# Substitutions in an antibody Fv against a Hyphomicrobium SCP2 domain-containing protein

The target is an SCP2 domain-containing protein from an unclassified Hyphomicrobium.

Target sequence: MIGLFERLPALVEANADLVKRGRFLSTDFALVVGATPLLVRVEAGRVTSVARGPFLLRPWTFSITAAPETWLKLLKPVPDPGTHDLMALSKVGLARIEGNLQPFMANLQVIKDIVTAPRALM

Starting Fv, numbered sequentially along each chain: VH: EVQLVQSGAEVKKPGSSVKVSCKASGYISRTDSFHWVRQAPGQGLEWIGYIFPLLGMEKYAQKFQGRVTLTSDKSTSTAYMELSSLRSEDTAVYYCARENFDYVAMDVWGQGTTVTVSS VL: DIQMTQSPSSLSASVGDRVTITCRASEHSVGPLSWYQQKPGKVPKLLIYNADYLFEGVPSRFSGSGSGTDFTLTISSLQPEDVATYYCQHYYRSITTFGQGTRLEIK

The two are predicted to dock like this:
């Protein structure tokens, strides 16, 4: 799972439509896989880095936490109902979204598309 | 430490089937996937397919589609490869390998199972 | 699907030499690439994952680089125990492809 997210810079860069739609988004957020945080840096719609934790001083605006199994089910190429959408997972308590949520909610579809970009590897 | 232990060598006649087992020890894994790779004598590595039990997914190389079936038994931590309609070109060492999603690579390999197909 | 072509198919080099093995994808790829070592009579072992990350326990003389279509495995100073066949492996859309292998020998 962590290795799939580490491909995000290449995966997002290969999707010109996603980069264009996200061009006004610059943020740092954490994808937390079980107990391991991944710091994702976004600059003008491009993922510039993914760094593996741990991090002492939480260098992110918001975080998305889920178990490794939950992340893998979300990333299935044709996901099952109930595990197909990040917000659906949050509603049932399988994913937890915390911190300053304004950049997340303002850019919801772009962030969801970044997070699910690894489906192309599955 | 994870180890993969495969079933013993097989000698088969053309047209028959072989089923190779691969038992994982030292982990409880809901997130691992298992690959099958073969190597004919003096030849390189050839990917056969993989099984991802958590997601209910199997994929096969086009060359083997229709002749190979990959299964797993979660209660025994064992993966299986069955190859049917054997021919002499199927003589090879058959490996199972665990894919760890932290690397997206085959980080643990079984010892190999020699399958000899002869008339 | 993507084909992986390694070069050279074999080479001989002296202890202490810098050795470079290349792997070319038939089309641009965003998928991860790995390198494996198989010593004579042994099972394959992972050396490099995600193009340039050294797997734990692998000597630091091994390194990987590249992206897109062209990938390189480098041994900075060849040692006698590095006699092996080396394979690249690519993963994309659940399809795995190995290169044909590069056989490395000591002069």
């Amino acid at each position: 799972m962590i290795g799939l997210f580490e491909r995000l810079p290449a995966l997002v860069e290969a999707n010109a439509d996603l980069v264009k739609r996200g061009r006004f988004l610059s943020t740092d957020f954490a994808l937390v896989v079980g107990a391991t945080p991944l710091l994702v840096r976004v600059e003008a719609g491009r993922v510039t880095s993914v760094a593996r934790g741990p991090f002492l001083l939480r260098p992110w605006t918001f975080s998305i936490t889920a178990a490794p199994e939950t992340w893998l089910k979300l990333l299935k190429p044709v996901p099952d109902p109930g595990t197909h959408d990040l917000m659906a997972l949050s509603k049932v308590g399988l994913a937890r979204i915390e911190g300053n949520l304004q950049p997340f909610m303002a850019n919801l579809q772009v962030i969801k598309d970044i997070v699910t970009a690894p489906r192309a590897l599955m | 430490e994870v180890q993969l232990v495969q079933s013993g060598a097989e000698v088969k006649k053309p047209g028959s089937s072989v089923k190779v087992s691969c038992k994982a020890s030292g982990y409880i894994s809901r997130t691992d996937s298992f690959h099958w790779v073969r190597q004919a004598p003096g030849q390189g590595l050839e990917w056969i397919g993989y099984i991802f039990p958590l997601l209910g997914m199997e994929k096969y190389a086009q060359k083997f589609q229709g002749r190979v079936t990959l299964t797993s038994d979660k209660s025994t931590s064992t993966a299986y490869m069955e190859l049917s309609s054997l021919r002499s070109e199927d003589t090879a060492v058959y490996y199972c390998a665990r894919e760890n999603f932290d690397y997206v690579a085959m980080d643990v390999w079984g010892q190999g199972t020699t399958v000899t197909v002869s008339s | 699907d993507i084909q992986m072509t390694q070069s050279p198919s074999s080479l001989s080099a002296s202890v202490g030499d810098r050795v470079t093995i290349t792997c070319r994808a038939s089309e641009h790829s965003v998928g991860p690439l790995s390198w494996y070592q198989q010593k004579p009579g042994k099972v394959p072992k992972l050396l490099i994952y995600n193009a340039d990350y050294l797997f734990e326990g692998v000597p630091s003389r091994f390194s990987g680089s590249g992206s897109g279509t062209d990938f390189t495995l480098t041994i900075s100073s060849l040692q006698p125990e590095d006699v092996a066949t080396y394979y690249c492996q690519h993963y994309y859309r659940s399809i795995t492809t190995f290169g044909q292998g590069t056989r490395l020998e000591i002069k």

Every structure and binding outcome here is predicted, and none is measured.

## Mutant 1

Changing heavy-chain leucine 54 to isoleucine and light-chain proline 32 to arginine is predicted to strongly disfavor binding relative to the starting design.

In CDR-H2, Leu54 rests against target Glu69 and Leu72, whereas Ile54 keeps only Glu69. In CDR-L1, Arg32 retains the proline's contact with target Leu121 but trades Arg7 for Leu4, possibly through charge repulsion. Light-chain Arg93 and Ser94 lose their backbone hydrogen bonds with target Leu121, and light-chain Val30 leaves target Ala10. Neither substitution is kept.

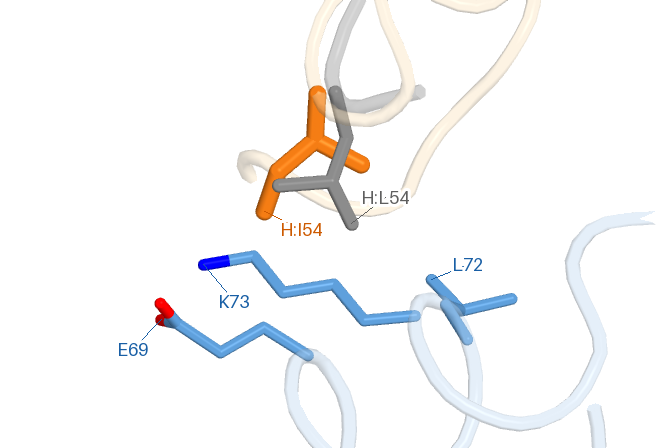
Heavy-chain leucine 54 to isoleucine, with the old side chain gray, the new one orange, and target Glu69, Leu72 and Lys73 blue. In every panel, a dashed line is a polar contact in that particular model; the text goes by what most predictions agree on, which may be fewer bonds.

## Mutant 2

If you change light-chain proline 32 to isoleucine and asparagine 50 to leucine, predicted binding goes down sharply.

In the starting design, Pro32 touches target Arg7 and Leu121, and Asn50 in CDR-L2 hydrogen-bonds to Arg7. A leucine side chain cannot make that bond, which may contribute, but the modelled complex is too uncertain to show new contacts. The starting design remains the best design so far.

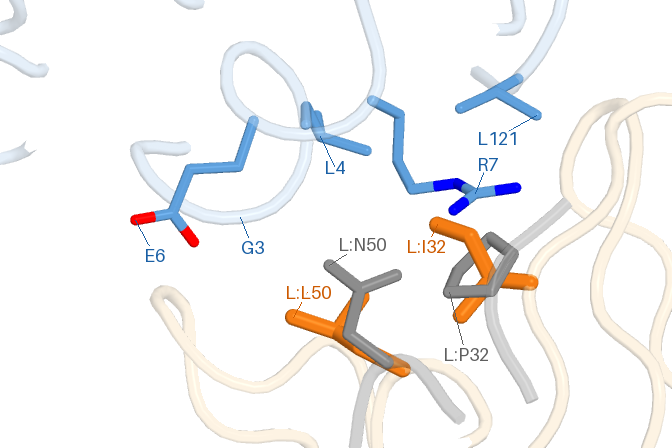
Light-chain proline 32 to isoleucine and asparagine 50 to leucine, with target Leu4, Arg7 and Leu121.

## Mutant 3

For this binder, heavy-chain leucine 55 to phenylalanine greatly hinders predicted binding.

Leu55 in CDR-H2 lies against the target helix at Leu72 and Lys73, and its backbone hydrogen-bonds to target Lys76. Phe55 touches these residues but loses the bond. The larger, rigid ring probably fits only at the expense of the loop's backbone geometry. Leucine stays.

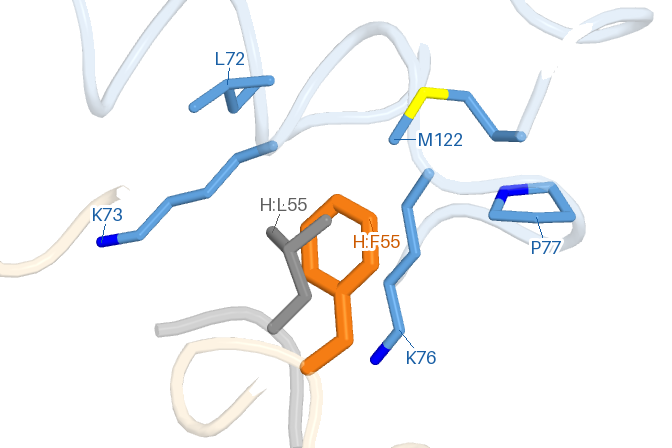
Heavy-chain leucine 55 to phenylalanine, with target Leu72, Lys73 and Lys76.

## Mutant 4

Light-chain alanine 51 to aspartate, within CDR-L2, is predicted to favor binding.

Ala51 has no consistent contact with the target, while Asp51 forms a salt bridge with target Arg7. The gain likely comes from giving this arginine, already hydrogen-bonded by the light chain, an oppositely charged partner. This mutant becomes the best design so far.

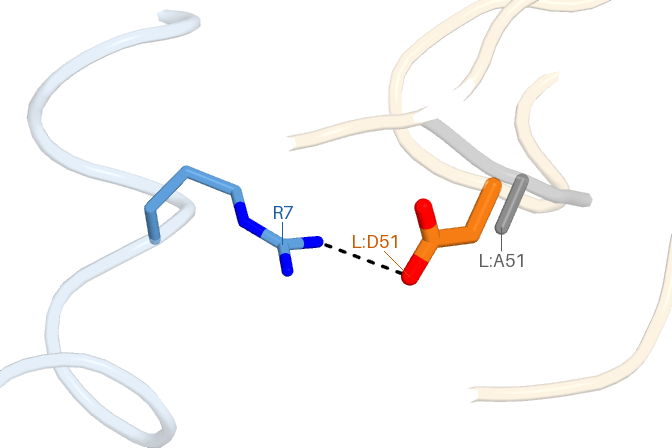
Light-chain alanine 51 to aspartate, with target Arg7.

## Mutant 5

If you change both light-chain proline 32 and aspartate 51 to tyrosine, predicted binding falls far below that of the best design so far.

Pro32 touches target Arg7; Tyr32 also reaches Gly3 and Leu121 and hydrogen-bonds to the backbone of Gly3 and Leu4. Tyr51 replaces the salt bridge to Arg7 with packing and a hydrogen bond, while light-chain Asn50 loses its own bond to that arginine. The added contacts apparently cannot make up for the disturbed polar network. Both tyrosines are dropped.

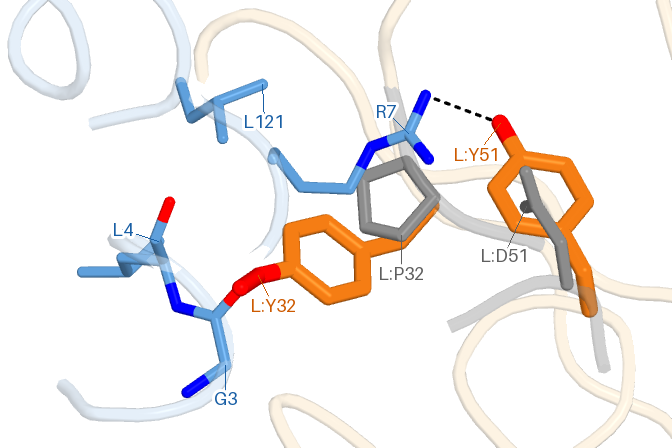
Light-chain proline 32 and aspartate 51 each to tyrosine, with target Gly3, Leu4, Arg7 and Leu121.

## Mutant 6

For this binder, heavy-chain threonine 31 to serine with light-chain tyrosine 91 to phenylalanine hinders predicted binding.

Thr31 in CDR-H1 nestles against target Pro68, Glu69 and Leu72, which serine only grazes. Position 91 in CDR-L3 just brushes target Leu121 with either ring, and light-chain Tyr53 loses contact with target Glu6. Removing threonine's methyl group is a plausible cause, though it is not tested alone. Neither substitution carries forward.

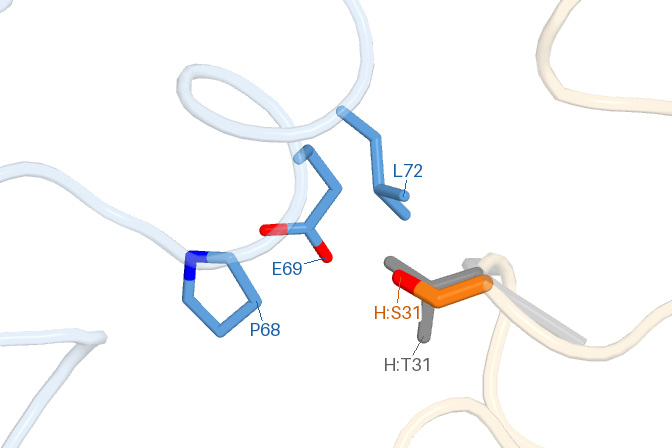
Heavy-chain threonine 31 to serine, with target Pro68, Glu69 and Leu72.

## Mutant 7

Heavy-chain phenylalanine 52 to leucine and phenylalanine 101 to tyrosine, within CDR-H2 and CDR-H3, together favor predicted binding.

Leu52 keeps target Leu72 but gives up Met122. Tyr101 preserves the backbone hydrogen bonds with target Met1 and Gly3 and extends its packing from Leu4 to include Met1, Leu72 and Met122. Heavy-chain Leu54 also gains target Lys73. The smaller residue at 52 may make room for the tyrosine, although their effects cannot be separated. Both join light-chain Asp51 in the best design so far.

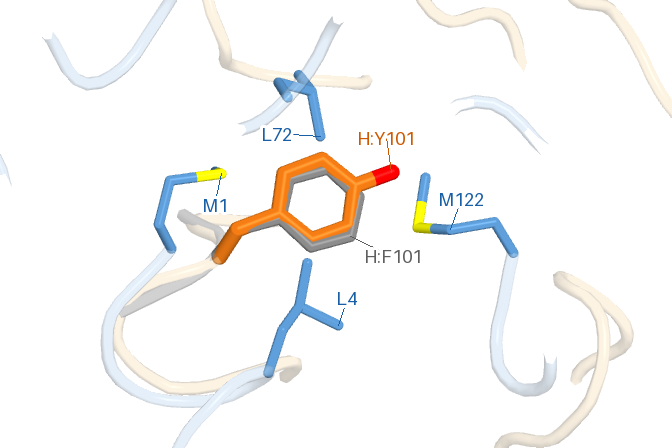
Heavy-chain phenylalanine 101 to tyrosine, with target Met1, Leu4, Leu72 and Met122.

## Mutant 8

If you change heavy-chain threonine 31 to leucine, light-chain valine 30 to isoleucine and light-chain tyrosine 53 to lysine, predicted binding drops steeply.

Leu31 touches the same residues as threonine, but Ile30 in CDR-L1 loses target Ala10. Lys53 in CDR-L2 loses the tyrosine's contact with target Glu6, despite the opposite charges. Heavy-chain Asp102 gains a salt bridge with target Arg52, yet heavy-chain Tyr101 loses its backbone bond with target Gly3, and heavy-chain Leu52 leaves target Leu72. These scattered changes suggest a shifted fit, and none of the substitutions is kept.

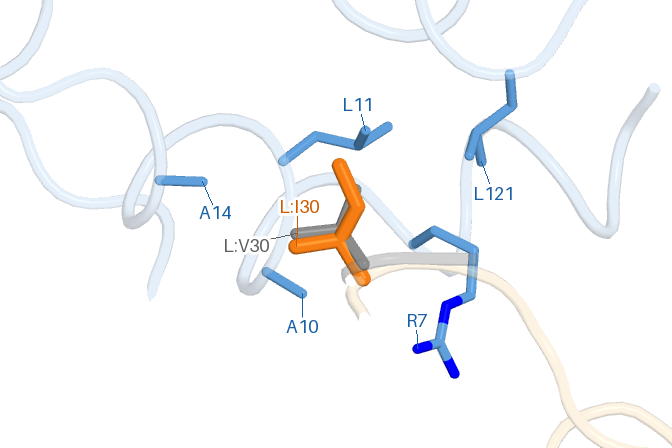
Light-chain valine 30 to isoleucine, with target Arg7, Ala10 and Leu11.

## Mutant 9

For this binder, heavy-chain tyrosine 101 to glutamine with aspartate 102 to isoleucine severely hinders predicted binding.

In the best design so far, these CDR-H3 residues grip the start of the target chain. Tyr101 sits among hydrophobic side chains, and Asp102 hydrogen-bonds to the backbone of target Met1, Ile2 and Gly3. The mutant cannot be placed reliably, so blaming the missing ring or carboxylate is an inference. Tyrosine and aspartate stay.

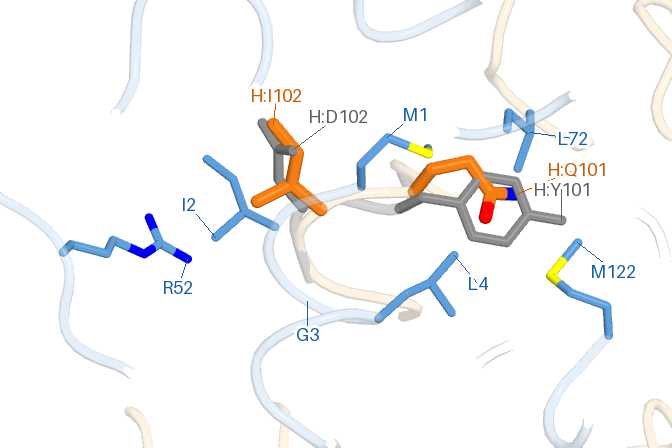
Heavy-chain tyrosine 101 to glutamine and aspartate 102 to isoleucine, overlaid on the earlier design's pose, with target Met1, Ile2, Gly3 and Leu4.

## Mutant 10

Combining heavy-chain leucine 54 to tyrosine, heavy-chain leucine 55 to valine and light-chain asparagine 50 to lysine is predicted to strongly disfavor binding.

The leucines cover target Glu69, Leu72, Lys73 and Lys76, while Asn50 bonds to target Arg7. No dependable arrangement emerges for the mutant. Reshaping CDR-H2 could spoil its fit, and lysine could repel Arg7. The best design so far is unchanged.

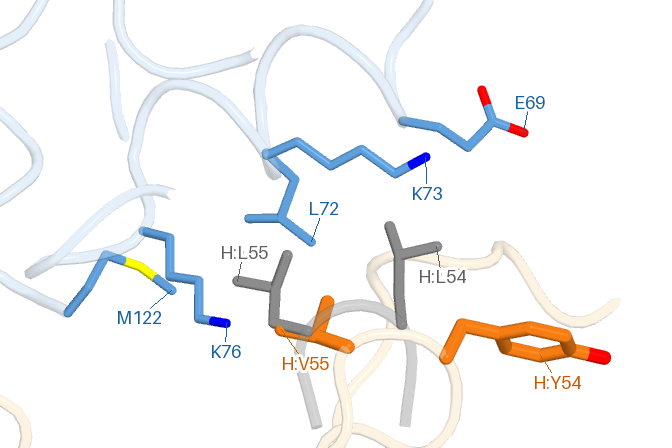
Heavy-chain leucine 54 to tyrosine and leucine 55 to valine, overlaid on the earlier design's pose, with target Glu69, Leu72, Lys73 and Lys76.

## Mutant 11

If you change light-chain tyrosine 92 to leucine and arginine 93 to lysine, predicted binding stays about the same.

In CDR-L3, Tyr92 leans on target Leu121, whereas Leu92 only skims Ala120 and Leu121. Light-chain Val30 also loses target Ala10. Lys93 keeps the backbone-to-backbone hydrogen bond with target Leu121, which may matter more than these side-chain contacts. The pair is not carried forward.

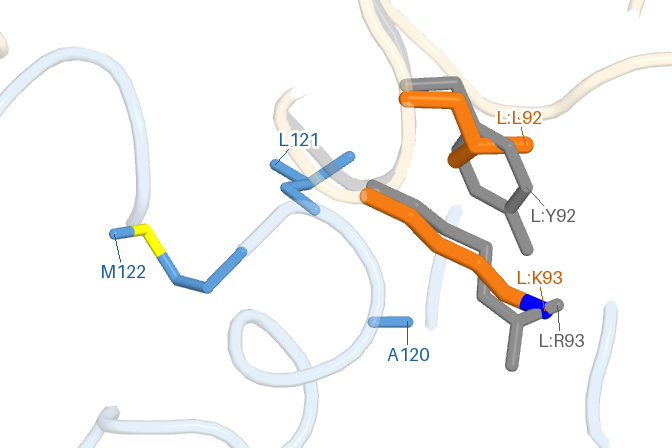
Light-chain tyrosine 92 to leucine and arginine 93 to lysine, with target Ala120, Leu121 and Met122.

## Mutant 12

For this binder, heavy-chain lysine 59 to phenylalanine, with light-chain valine 30 to glutamine and proline 32 to arginine, greatly hinders predicted binding.

Lys59 in CDR-H2 hydrogen-bonds to the backbone of target Met122, which a phenyl ring cannot do. Val30 meets the nonpolar target residues Ala10 and Leu11, probably a poor setting for glutamine, and Arg32 would put positive charge where proline touches target Arg7. These explanations are tentative because the mutant's placement is uncertain. All are discarded.

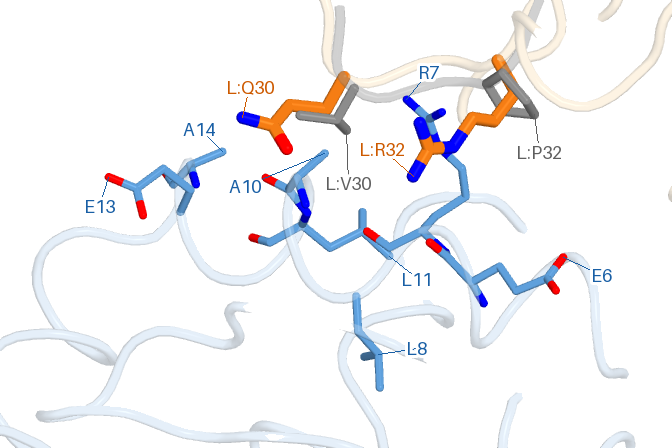
Light-chain valine 30 to glutamine and proline 32 to arginine, overlaid on the earlier design's pose, with target Arg7, Ala10 and Leu11.

## Mutant 13

Heavy-chain methionine 57 to glutamate with light-chain proline 32 to valine is predicted to disfavor binding.

Met57 in CDR-H2 lies across target Lys76 and Pro77, but Glu57 scarcely reaches Lys76 and forms no salt bridge. Heavy-chain Leu55 also loses its backbone bond to that lysine. Val32 keeps target Arg7 and adds Leu121, and the backbone of light-chain Gly31 gains a bond to Arg7. Light-chain Val30 and Tyr92 lose target Ala10 and Leu121, respectively. The looser hold around Lys76 may outweigh the gains, and the mutant is set aside.

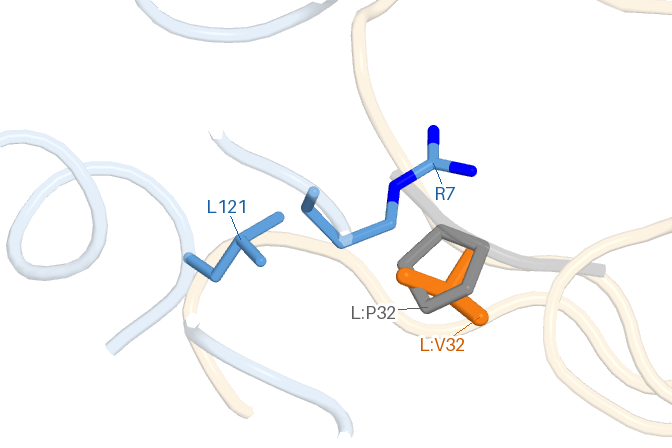
Light-chain proline 32 to valine, with target Arg7 and Leu121.

## Mutant 14

If you change heavy-chain glutamate 99 to phenylalanine, light-chain proline 32 to valine and light-chain arginine 93 to lysine, predicted binding goes up.

The light-chain gains and losses of mutant 13 recur, including Val32 reaching target Leu121, this time with heavy-chain Met57 in place. Light-chain Tyr91 also settles against Leu121, and Lys93 preserves the backbone bond to it, although heavy-chain Tyr101 loses target Leu72. Position 99 in CDR-H3 makes no lasting target contact before or after, so direct contacts do not explain its role. Valine may suit the space between Arg7 and Leu121, but no substitution can be credited alone. All three are kept.

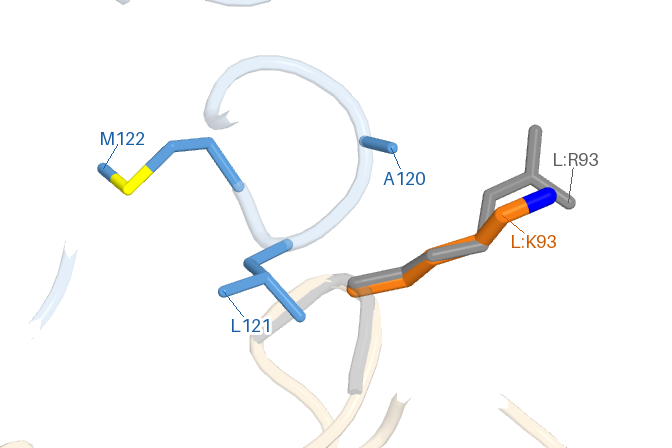
Light-chain arginine 93 to lysine, with target Ala120, Leu121 and Met122.

## Final design

Mutant 14 is the best overall, with a confidently modelled interface and far better predicted binding than the starting design. It carries heavy-chain Leu52, Phe99 and Tyr101, and light-chain Val32, Asp51 and Lys93.

Final sequence: VH: EVQLVQSGAEVKKPGSSVKVSCKASGYISRTDSFHWVRQAPGQGLEWIGYILPLLGMEKYAQKFQGRVTLTSDKSTSTAYMELSSLRSEDTAVYYCARFNYDYVAMDVWGQGTTVTVSS VL: DIQMTQSPSSLSASVGDRVTITCRASEHSVGVLSWYQQKPGKVPKLLIYNDDYLFEGVPSRFSGSGSGTDFTLTISSLQPEDVATYYCQHYYKSITTFGQGTRLEIK

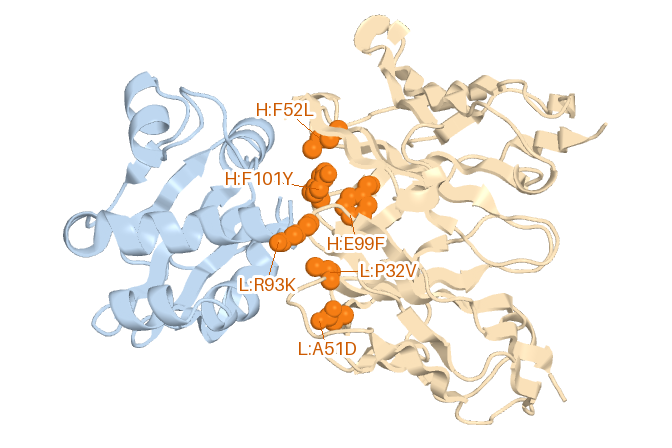
The final complex, with the target pale blue, the binder pale orange and side chains that differ from the start as orange spheres.

## What this target wants from a binder

The predictions favor surrounding target Arg7 with polar partners: aspartate at light-chain 51, asparagine at 50, and the backbone of 30 and 31. The aspartate is the only gain traced to a single substitution. Nearby, compact nonpolar residues appear to suit light-chain 30 (valine) and 32 (proline or valine). Light-chain 93 and 94 hold target Leu121 through their backbones, and 93 accepts arginine or lysine.

On the heavy chain, the predictions favor an aromatic residue at 101 and aspartate at 102 against the start of the target chain. They also favor Thr31, leucines at 52, 54 and 55, and Met57 along the target surface from Pro68 to Pro77.

The predictions argue against phenylalanine at heavy-chain 55. Less directly, since these come only in combinations, they argue against arginine, isoleucine or tyrosine at light-chain 32, replacing light-chain Asn50 or Asp51, and glutamate at heavy-chain 57. Extra bulk or a seemingly complementary charge is not expected to help if it costs the existing hydrogen bonds to target Gly3, Arg7, Lys76 or Leu121.